User: What is the target, and where does the binder sit?

Target sequence: MPTELALVSDTHVPGRASSIPEWIREKVEAADHTVHAGDFDAPETLELVESLAGGSEQFTGVRGNVDGVRVDLPEVATVTVEGVTFVVTHGTGPRAGYAERVAGIVHEEGGPDAVGISGHTHDPMDDVVDGVRLLNPGSATGANPDDDETMLTVRVDDGEMEVRLHRE

Starting nanobody sequence: EVQLVESGGGLVQPGGSLRLSCAASGFTISRAKMSWVRQAPGKGLEWIGRIYVSGSTKYNPSLKSLVTISRDNSKNTLYLQMNSLRAEDTATYYCATIRLTPTGELMTYWGQGTTVTVSS

In silico complex, binder last:
């Protein structure tokens, strides 16, 4: 039976968007596990996303650059699904060198075969950088500077991974 | 310690109905996403449906007119109601849940299954 992950990031509620879109909420609820790559904005937004996912055992999150101390999450987290290790890091720092910076963190934390999940740019990405596969779900709320509400789903089945971008 | 125990299987005539139970222990069922899955003899696993924390449900489109998933949170028990049973519904039926371990691994927990035989 395949395992489905919902990957979301950069919700920015309430600072840049009023609410999480219903279609995003539905996909988070439907998935087996939810990963949020940072920039919740408020601790209430963290609580909402974790609750939609089903609780702490169905949720992995990291702190982003706009998140205050009340967003009580690590800067890096890992989750392993059917032998695939995902390293989650927001990618805080300059836009220049972003992908290489994230790839370095992912390789250091998870080894040569780990898959990275990051945010920060609000720009969805599925690419290989320095031999590391990097996934960025973009902004779930379409927060500035982005135009579109986006997320990724990842289906893992017997060590094989299928990534889908969802955009509205 | 997470445990799932299915019951209520048995022999049923074609066109009949049956309700299966999945008793859960070691976690609170109302805070979990719970699934039903079946395996016919000599076949692969077939997903039946899921109940979410909210109580909403989603079904395999090929089965959705035949099955209903529900739960009783006071008994920590998941149910599968099956109607208009056919010989092809003969299978072992499992409940399952996916949970994050303390070491960061997503693990699927299965019951031992209950067998339904549809035969005249």
């Amino acid at each position: 039976m395949p395992t489905e992950l919902a990957l979301v990031s950069d919700t920015h509620v309430p600072g840049r968007a009023s609410s999480i879109p219903e279609w995003i909420r539905e996909k988070v609820e439907a998935a087996d596990h939810t990963v949020h790559a940072g920039d919740f904005d408020a601790p209430e937004t963290l609580e909402l996303v974790e609750s939609l996912a089903g609780g702490s055992e169905q949720f992995t999150g990291v702190r982003g650059n706009v998140d205050g101390v009340r967003v009580d999450l690590p800067e890096v987290a890992t989750v392993t699904v059917e032998g695939v290790t995902f390293v989650v890091t927001h990618g805080t720092g300059p836009r220049a060198g972003y992908a290489e910076r994230v790839a370095g963190i992912v390789h250091e934390e998870g080894g040569p075969d780990a898959v990275g999940i990051s945010g920060h740019t609000h720009d969805p990405m599925d690419d290989v950088v320095d031999g590391v596969r990097l996934l960025n779900p973009g902004s779930a709320t379409g927060a500035n500077p982005d135009d579109d509400e986006t997320m990724l789903t990842v289906r893992v089945d017997d060590g094989e991974m299928e990534v889908r971008l969802h955009r509205e | 310690e997470v445990q799932l125990v299915e019951s209520g299987g048995g022999l049923v005539q074609p066109g009949g109905s049956l309700r299966l139970s999945c008793a859960a222990s070691g976690f609170t069922i109302s805070r979990a996403k719970m699934s039903w899955v079946r395996q016919a003899p000599g076949k692969g696993l077939e997903w039946i449906g899921r109940i979410y924390v909210s109580g909403s449900t989603k079904y395999n489109p090929s089965l959705k007119s035949l099955v209903t998933i529900s739960r009783d949170n006071s008994k920590n028990t998941l149910y599968l109601q099956m109607n208009s049973l056919r010989a092809e519904d003969t299978a072992t039926y499992y409940c399952a849940t996916i949970r994050l371990t303390p070491t960061g691994e997503l693990m699927t927990y299965w019951g031992q299954g209950t067998t339904v035989t549809v035969s005249s």

Expert: The target is an archaeal phosphoesterase, possibly one domain of it. The site includes its N-terminus and the stretches Val28 to His33, Ala53 to Gln58 and Thr78 to Glu82. Every binding verdict here is computed from predicted structures, and nothing is measured. Numbering runs sequentially along each chain, with no antibody scheme.

User: Does p.Arg31Thr with p.Leu100Asp improve complementarity at the interface?

Expert: No, predicted binding worsens sharply, leaving no reliable pose. In the starting design, our reference, binder Arg31 in CDR1 only grazes target Gly54 and Gln58. Binder Leu100 in CDR3 rests against target His33 and Glu57, sharing a backbone hydrogen bond with the latter. Charge may suit that contact poorly, but either mutation could be responsible.

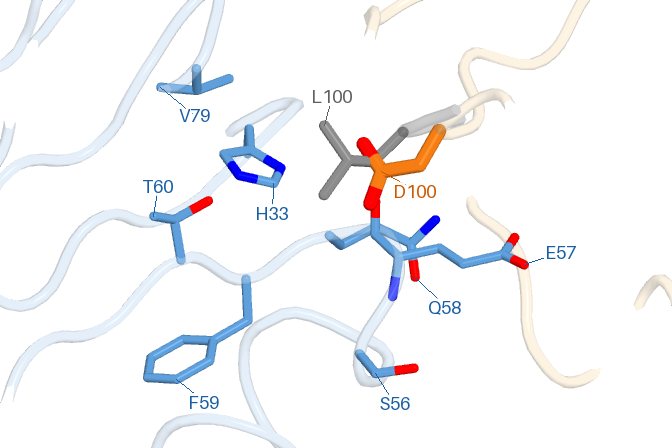
Binder p.Leu100Asp is overlaid on the reference pose, with the old side chain gray, the new one orange and target residues, including His33 and Glu57, blue. Throughout, dashed lines are the polar contacts of just the one model drawn; the text counts only contacts that most of the models share.

User: Should p.Leu100Tyr be avoided?

Expert: Yes, predicted binding drops steeply, and the nanobody's placement becomes uncertain. Tyrosine's ring may be too bulky for the space leucine fills beside target His33 and Glu57.

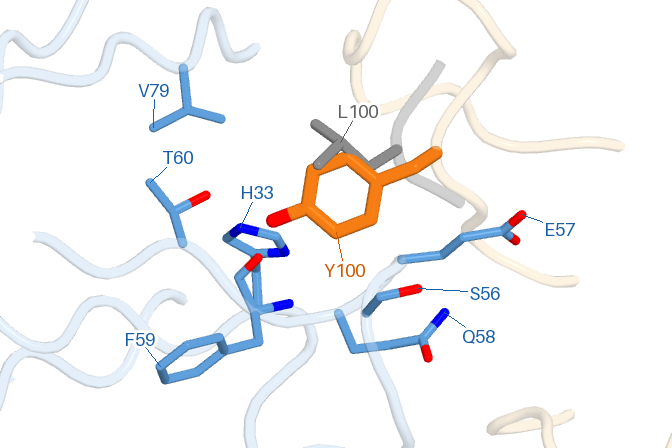
Binder p.Leu100Tyr is overlaid on the reference pose near target His33, Glu57 and Val79.

User: Is the p.Ser56His variant predicted to be the better binder?

Expert: No, it is predicted to be comparable, so the reference stays. Serine and histidine at this CDR2 position both merely brush target Glu29, so the larger side chain apparently adds little.

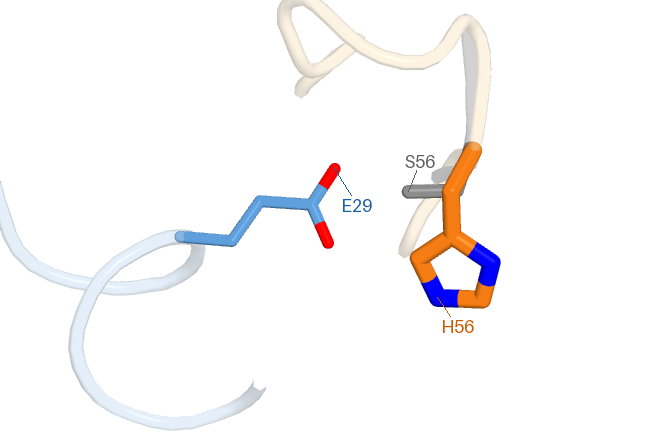
Binder p.Ser56His appears beside target Glu29.

User: Would p.Leu100Val help or hurt the interaction?

Expert: It is predicted to hurt badly, with no dependable pose. Valine is still hydrophobic, but it is shorter and branches nearer the backbone. Packing against target His33 and Glu57 seems to need leucine's reach and shape.

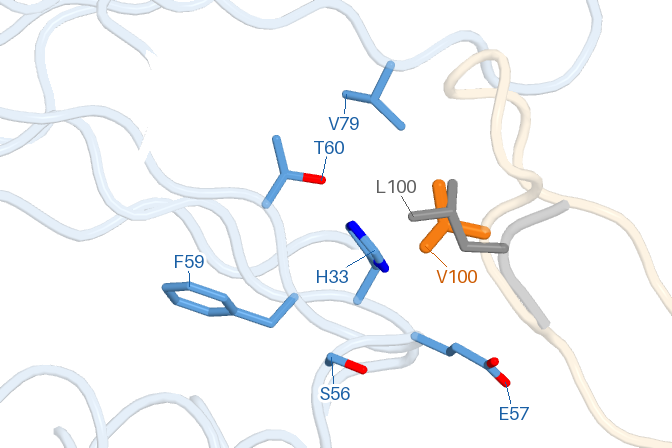
Binder p.Leu100Val appears near target His33, Glu57 and Val79.

User: Does p.Leu106Glu improve the fit?

Expert: No, modelled binding is far worse, and no clear pose emerges. Binder Leu106 in CDR3 nestles against target His33, Val79 and Val81, while its backbone hydrogen-bonds to that of target Thr80. Burying a carboxylate on this largely nonpolar patch is probably costly.

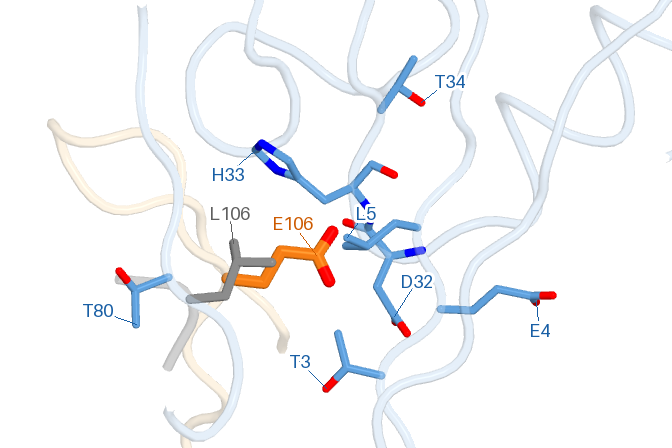
Binder p.Leu106Glu is overlaid on the reference pose near target Leu5, His33 and Thr80.

User: Should p.Leu106Phe be avoided?

Expert: Yes, expected binding falls heavily, with no trustworthy arrangement of the complex. Phenylalanine keeps the nonpolar character, but its rigid ring may not fit where leucine meets target His33 and the two valines.

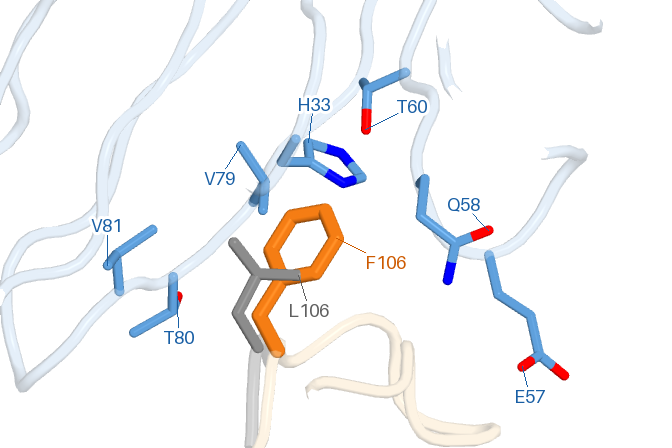
Binder p.Leu106Phe is overlaid on the reference pose near target His33, Val79 and Val81.

User: Is the p.Leu106Gly variant predicted to bind better?

Expert: No, it is predicted to be far worse and cannot be placed reliably. Glycine removes the side chain that covers the target's valines, and its flexibility may also loosen the backbone pairing with target Thr80.

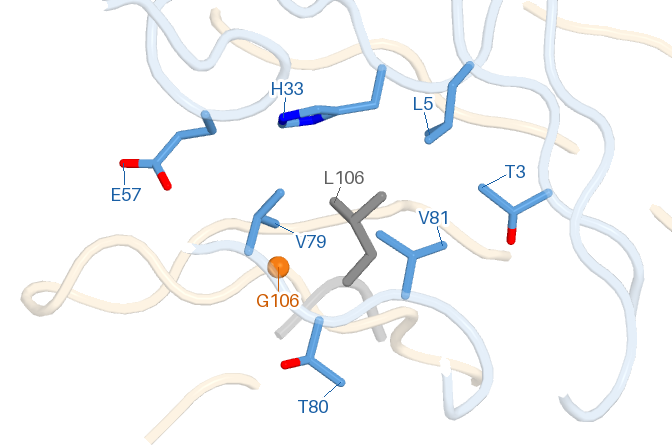
Binder p.Leu106Gly appears with target His33, Val79, Thr80 and Val81.

User: Would p.Glu105Thr help or hurt?

Expert: It helps in the prediction, and this variant becomes the reference. Both residues only skim target Thr80, so contacts do not explain the gain. Threonine favors extended backbones and might steady CDR3 between binder Gly104 and Leu106, which both hydrogen-bond to the backbone of target Thr80.

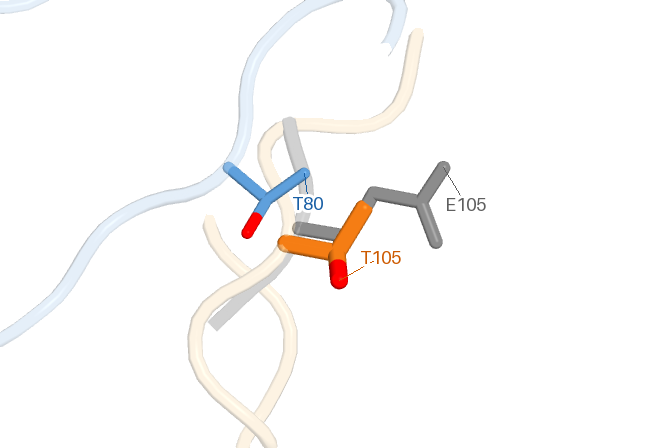
Binder p.Glu105Thr appears beside target Thr80.

User: Does p.Tyr52Asp with p.Arg99Leu improve complementarity?

Expert: Predicted binding does improve, and both mutations join p.Glu105Thr in the reference. Before the change, binder Tyr52 in CDR2 lies against target Glu29 and Ala30, and binder Arg99 in CDR3 forms a salt bridge with target Glu57. Neither replacement keeps a stable contact.

The binder also loses Arg50's salt bridge to target Asp32 and Ser54's hydrogen bond to target Glu29, while its Arg31 gains a backbone hydrogen bond to target Gln58. So many losses leave the improvement unexplained, and neither mutation can be credited alone.

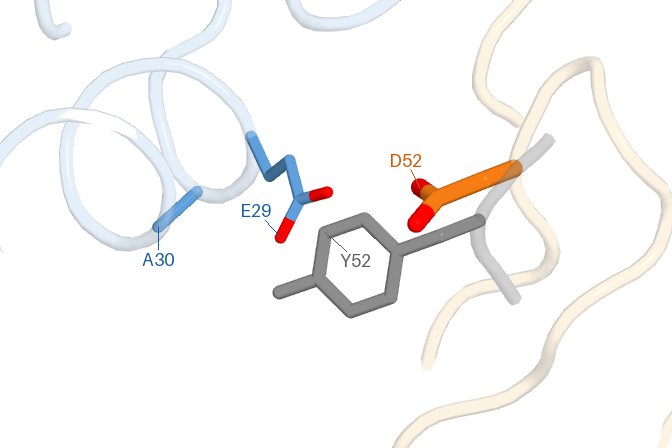
Binder p.Tyr52Asp appears beside target Glu29 and Ala30.

User: Should p.Lys33Trp be avoided?

Expert: Yes, computed binding drops sharply, without a credible pose. Binder Lys33 in CDR1 donates hydrogen bonds to the backbone of target Glu29, Ala31 and Ala53. Its compact ammonium group can serve several carbonyl oxygens at once, which a bulky indole presumably cannot match.

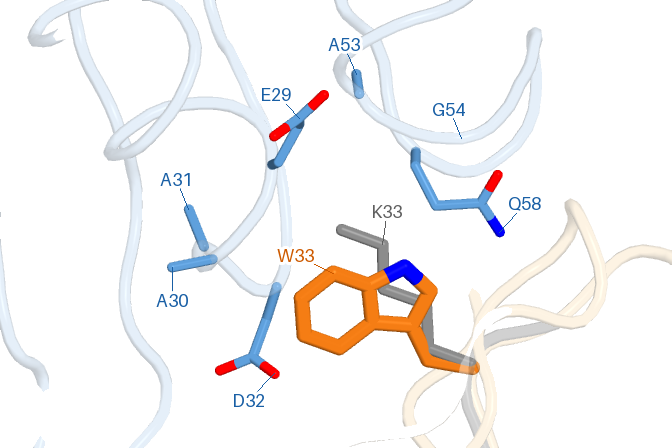
Binder p.Lys33Trp is overlaid on the reference pose near target Glu29, Ala31 and Ala53.

User: Is the variant with p.Ala32His and p.Ile98Lys predicted to be the better binder?

Expert: No, it is predicted to be worse. In CDR1, binder Ala32 hardly reaches target Gln58, whereas histidine hydrogen-bonds to target Glu57 and Gln58 and presses against Glu57. In CDR3, binder Lys98 retains isoleucine's packing with target Thr3 and Asp32 and adds a hydrogen bond to Thr3.

However, binder Arg31 loses its bond to target Gln58, and binder Leu106 loses contact with target Val79. New hydrogen bonds do not guarantee a gain, and this pair alone cannot show which mutation is costly.

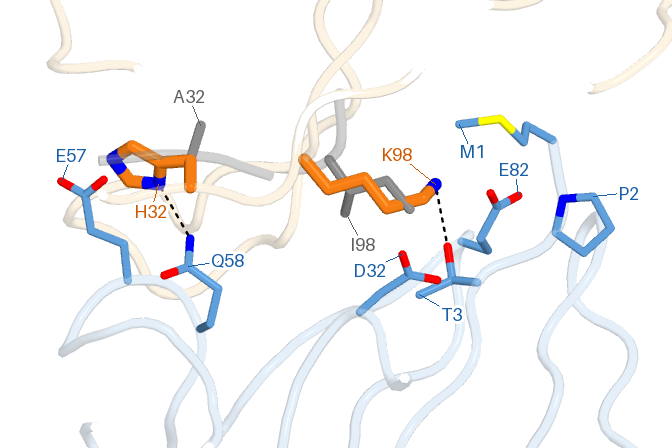
Binder p.Ala32His and p.Ile98Lys appear with target Thr3, Asp32, Glu57 and Gln58.

User: Would p.Ile98Glu help or hurt?

Expert: It is expected to hurt greatly, leaving the pose unresolved. Isoleucine sits against target Thr3 and Asp32, so glutamate would bring a negative charge beside that aspartate, probably causing repulsion.

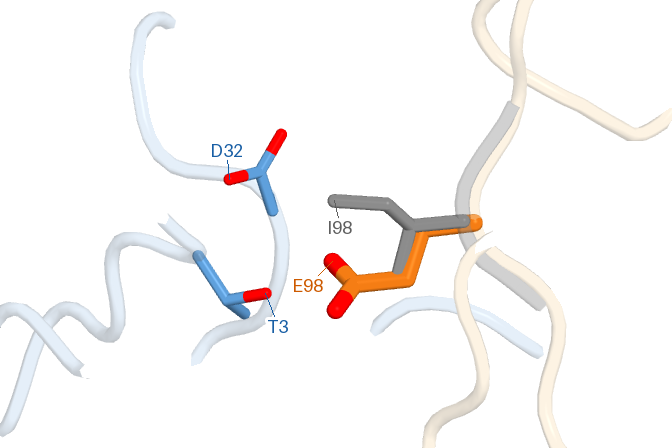
Binder p.Ile98Glu is overlaid on the reference pose near target Thr3 and Asp32.

User: Does p.Leu100Asp alone improve the fit?

Expert: No, predicted binding worsens severely, with no convincing placement. In the current reference, binder Leu100 still leans on target His33, and a short, charged aspartate likely cannot replace that packing. Here the loss needs no contribution from p.Arg31Thr.

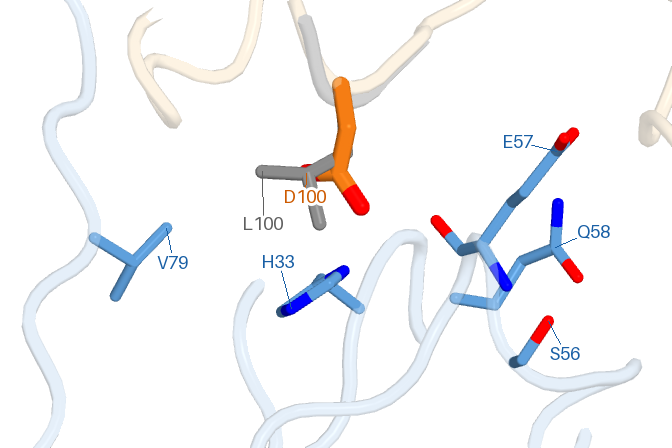
Binder p.Leu100Asp is overlaid on the reference pose near target His33, Glu57 and Val79.

User: Should p.Leu106His be avoided?

Expert: Yes, modelled binding plunges, and the pose is uncertain. A flat, polar imidazole seems a poor substitute for leucine against target His33, Val79 and Val81. Together with the glutamate, phenylalanine and glycine variants, this suggests that both shape and hydrophobicity matter.

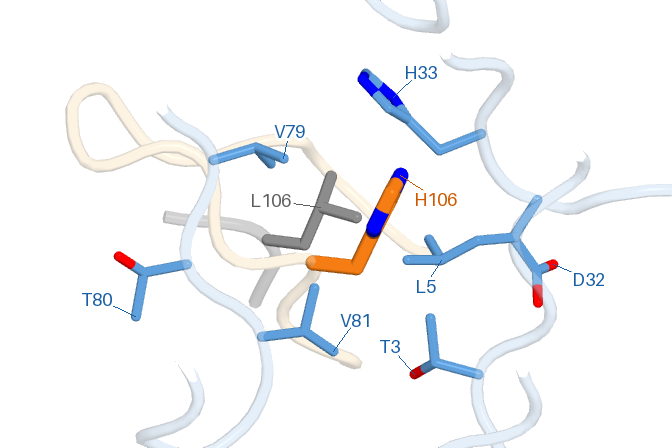
Binder p.Leu106His is overlaid on the reference pose near target His33, Val79 and Val81.

User: Is the p.Lys33Arg variant predicted to bind better?

Expert: No, it is predicted to be far worse. Arginine keeps the bonds to the backbone of target Glu29, Ala31 and Ala53 and adds packing against target Gln58. Binder Lys58 gains a salt bridge to target Glu29, and binder Ile98 and Leu100 gain backbone hydrogen bonds to target Gln58 and Glu57, respectively.

Meanwhile, binder Arg31 and Arg50 lose their respective bonds to target Gln58 and Ala30. The larger guanidinium may shift the interface, though the contacts do not explain so large a drop.

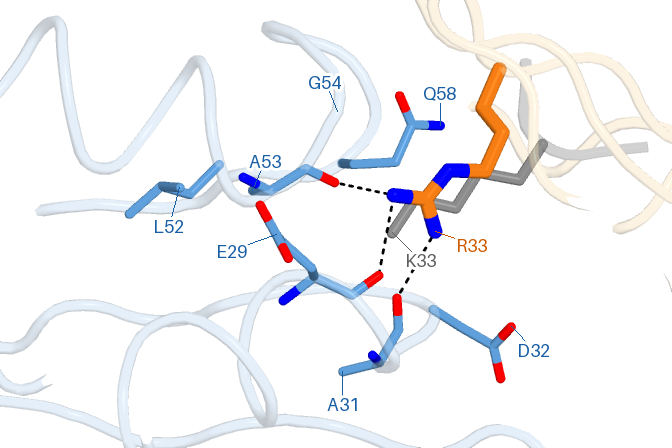
Binder p.Lys33Arg appears with target Glu29, Ala31, Ala53 and Gln58.

User: Would p.Ala96Leu with p.Ile98Asn help or hurt?

Expert: The pair hurts predicted binding. Neither alanine nor leucine at binder position 96 in CDR3 makes lasting contact. Binder Asn98 stays against target Asp32 and gains a backbone hydrogen bond to target Gln58, but gives up packing with target Thr3.

Binder Lys33 gains packing against target Glu29, but binder Asp52 also comes close to that like-charged residue. The binder's Arg31, Leu106 and Trp110 lose their respective contacts with target Gln58, Val79 and Met1. Repulsion and lost packing may contribute, although the two mutations' effects cannot be separated.

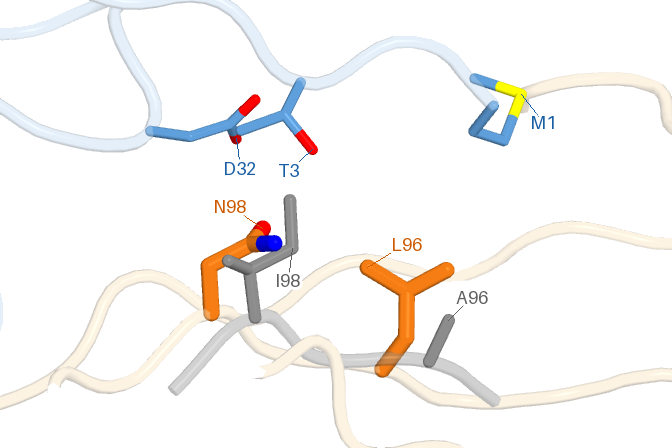
Binder p.Ala96Leu and p.Ile98Asn appear with target Met1, Thr3 and Asp32.

User: Does p.Ile98Lys alone improve complementarity?

Expert: Yes, predicted binding improves, making this the reference. Lysine preserves the packing against target Thr3 and Asp32 and adds hydrogen bonds to Thr3 and the backbone of target Met1, although binder Leu106 loses target Val79. Its hydrocarbon stem probably stands in for isoleucine, while its positive tip suits the acidic surroundings. Since the earlier pair differs only by p.Ala32His, histidine appears to be the liability there.

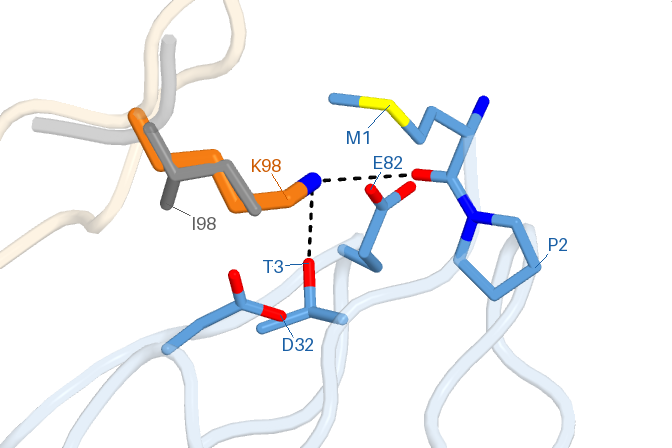
Binder p.Ile98Lys appears with target Met1, Thr3, Asp32 and Glu82.

User: Should p.Val53Tyr with p.Lys98Ile be avoided?

Expert: Yes, predicted binding drops steeply, and no reliable pose remains. Binder Val53 in CDR2 lies against target Gly54, and restoring Ile98 removes the amine that bonds to target Met1 and Thr3. That reversal alone would recreate the previous reference, which has a defined pose, so tyrosine probably adds harm, perhaps by crowding target Gly54.

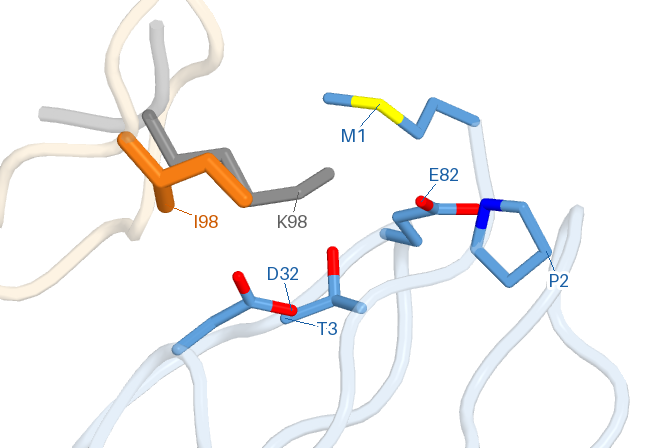
Binder p.Lys98Ile appears with target Met1, Thr3 and Asp32.

User: Which design comes out best overall?

Expert: It is the reference carrying p.Tyr52Asp, p.Ile98Lys, p.Arg99Leu and p.Glu105Thr. It is predicted to bind far better than the start, with a confidently modelled interface.

Final sequence: EVQLVESGGGLVQPGGSLRLSCAASGFTISRAKMSWVRQAPGKGLEWIGRIDVSGSTKYNPSLKSLVTISRDNSKNTLYLQMNSLRAEDTATYYCATKLLTPTGTLMTYWGQGTTVTVSS

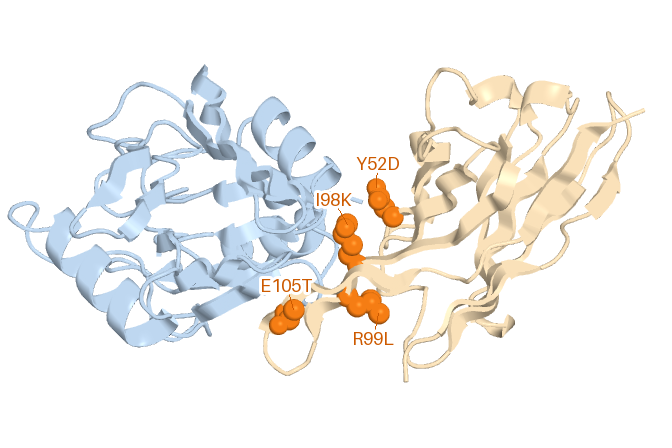
The whole final complex shows the target in pale blue and the binder in pale orange, with side chains that differ from the start as orange spheres.

User: What does this target want from a binder?

Expert: The predictions favor leucine at binder positions 100 and 106, both against target His33, with Leu106 also reaching target Val81. They favor lysine at binder position 33, bonding to the backbone of target Glu29, Ala31 and Ala53, and at position 98, combining packing and hydrogen bonds at the target's N-terminus.

Binder Gly104 and Leu106 pair with the backbone of target Thr80, with threonine preferred to glutamate between them. The binder's Arg31, Arg50, Val53 and Trp110 complete the modelled interface, while its Asp52 and Leu99 are supported only as a pair.

On the binder, the predictions argue against changing the size or polarity of Leu100 or Leu106, enlarging Lys33 even to arginine, or putting glutamate at position 98. Histidine at position 32 and tyrosine at position 53 are probably best avoided too.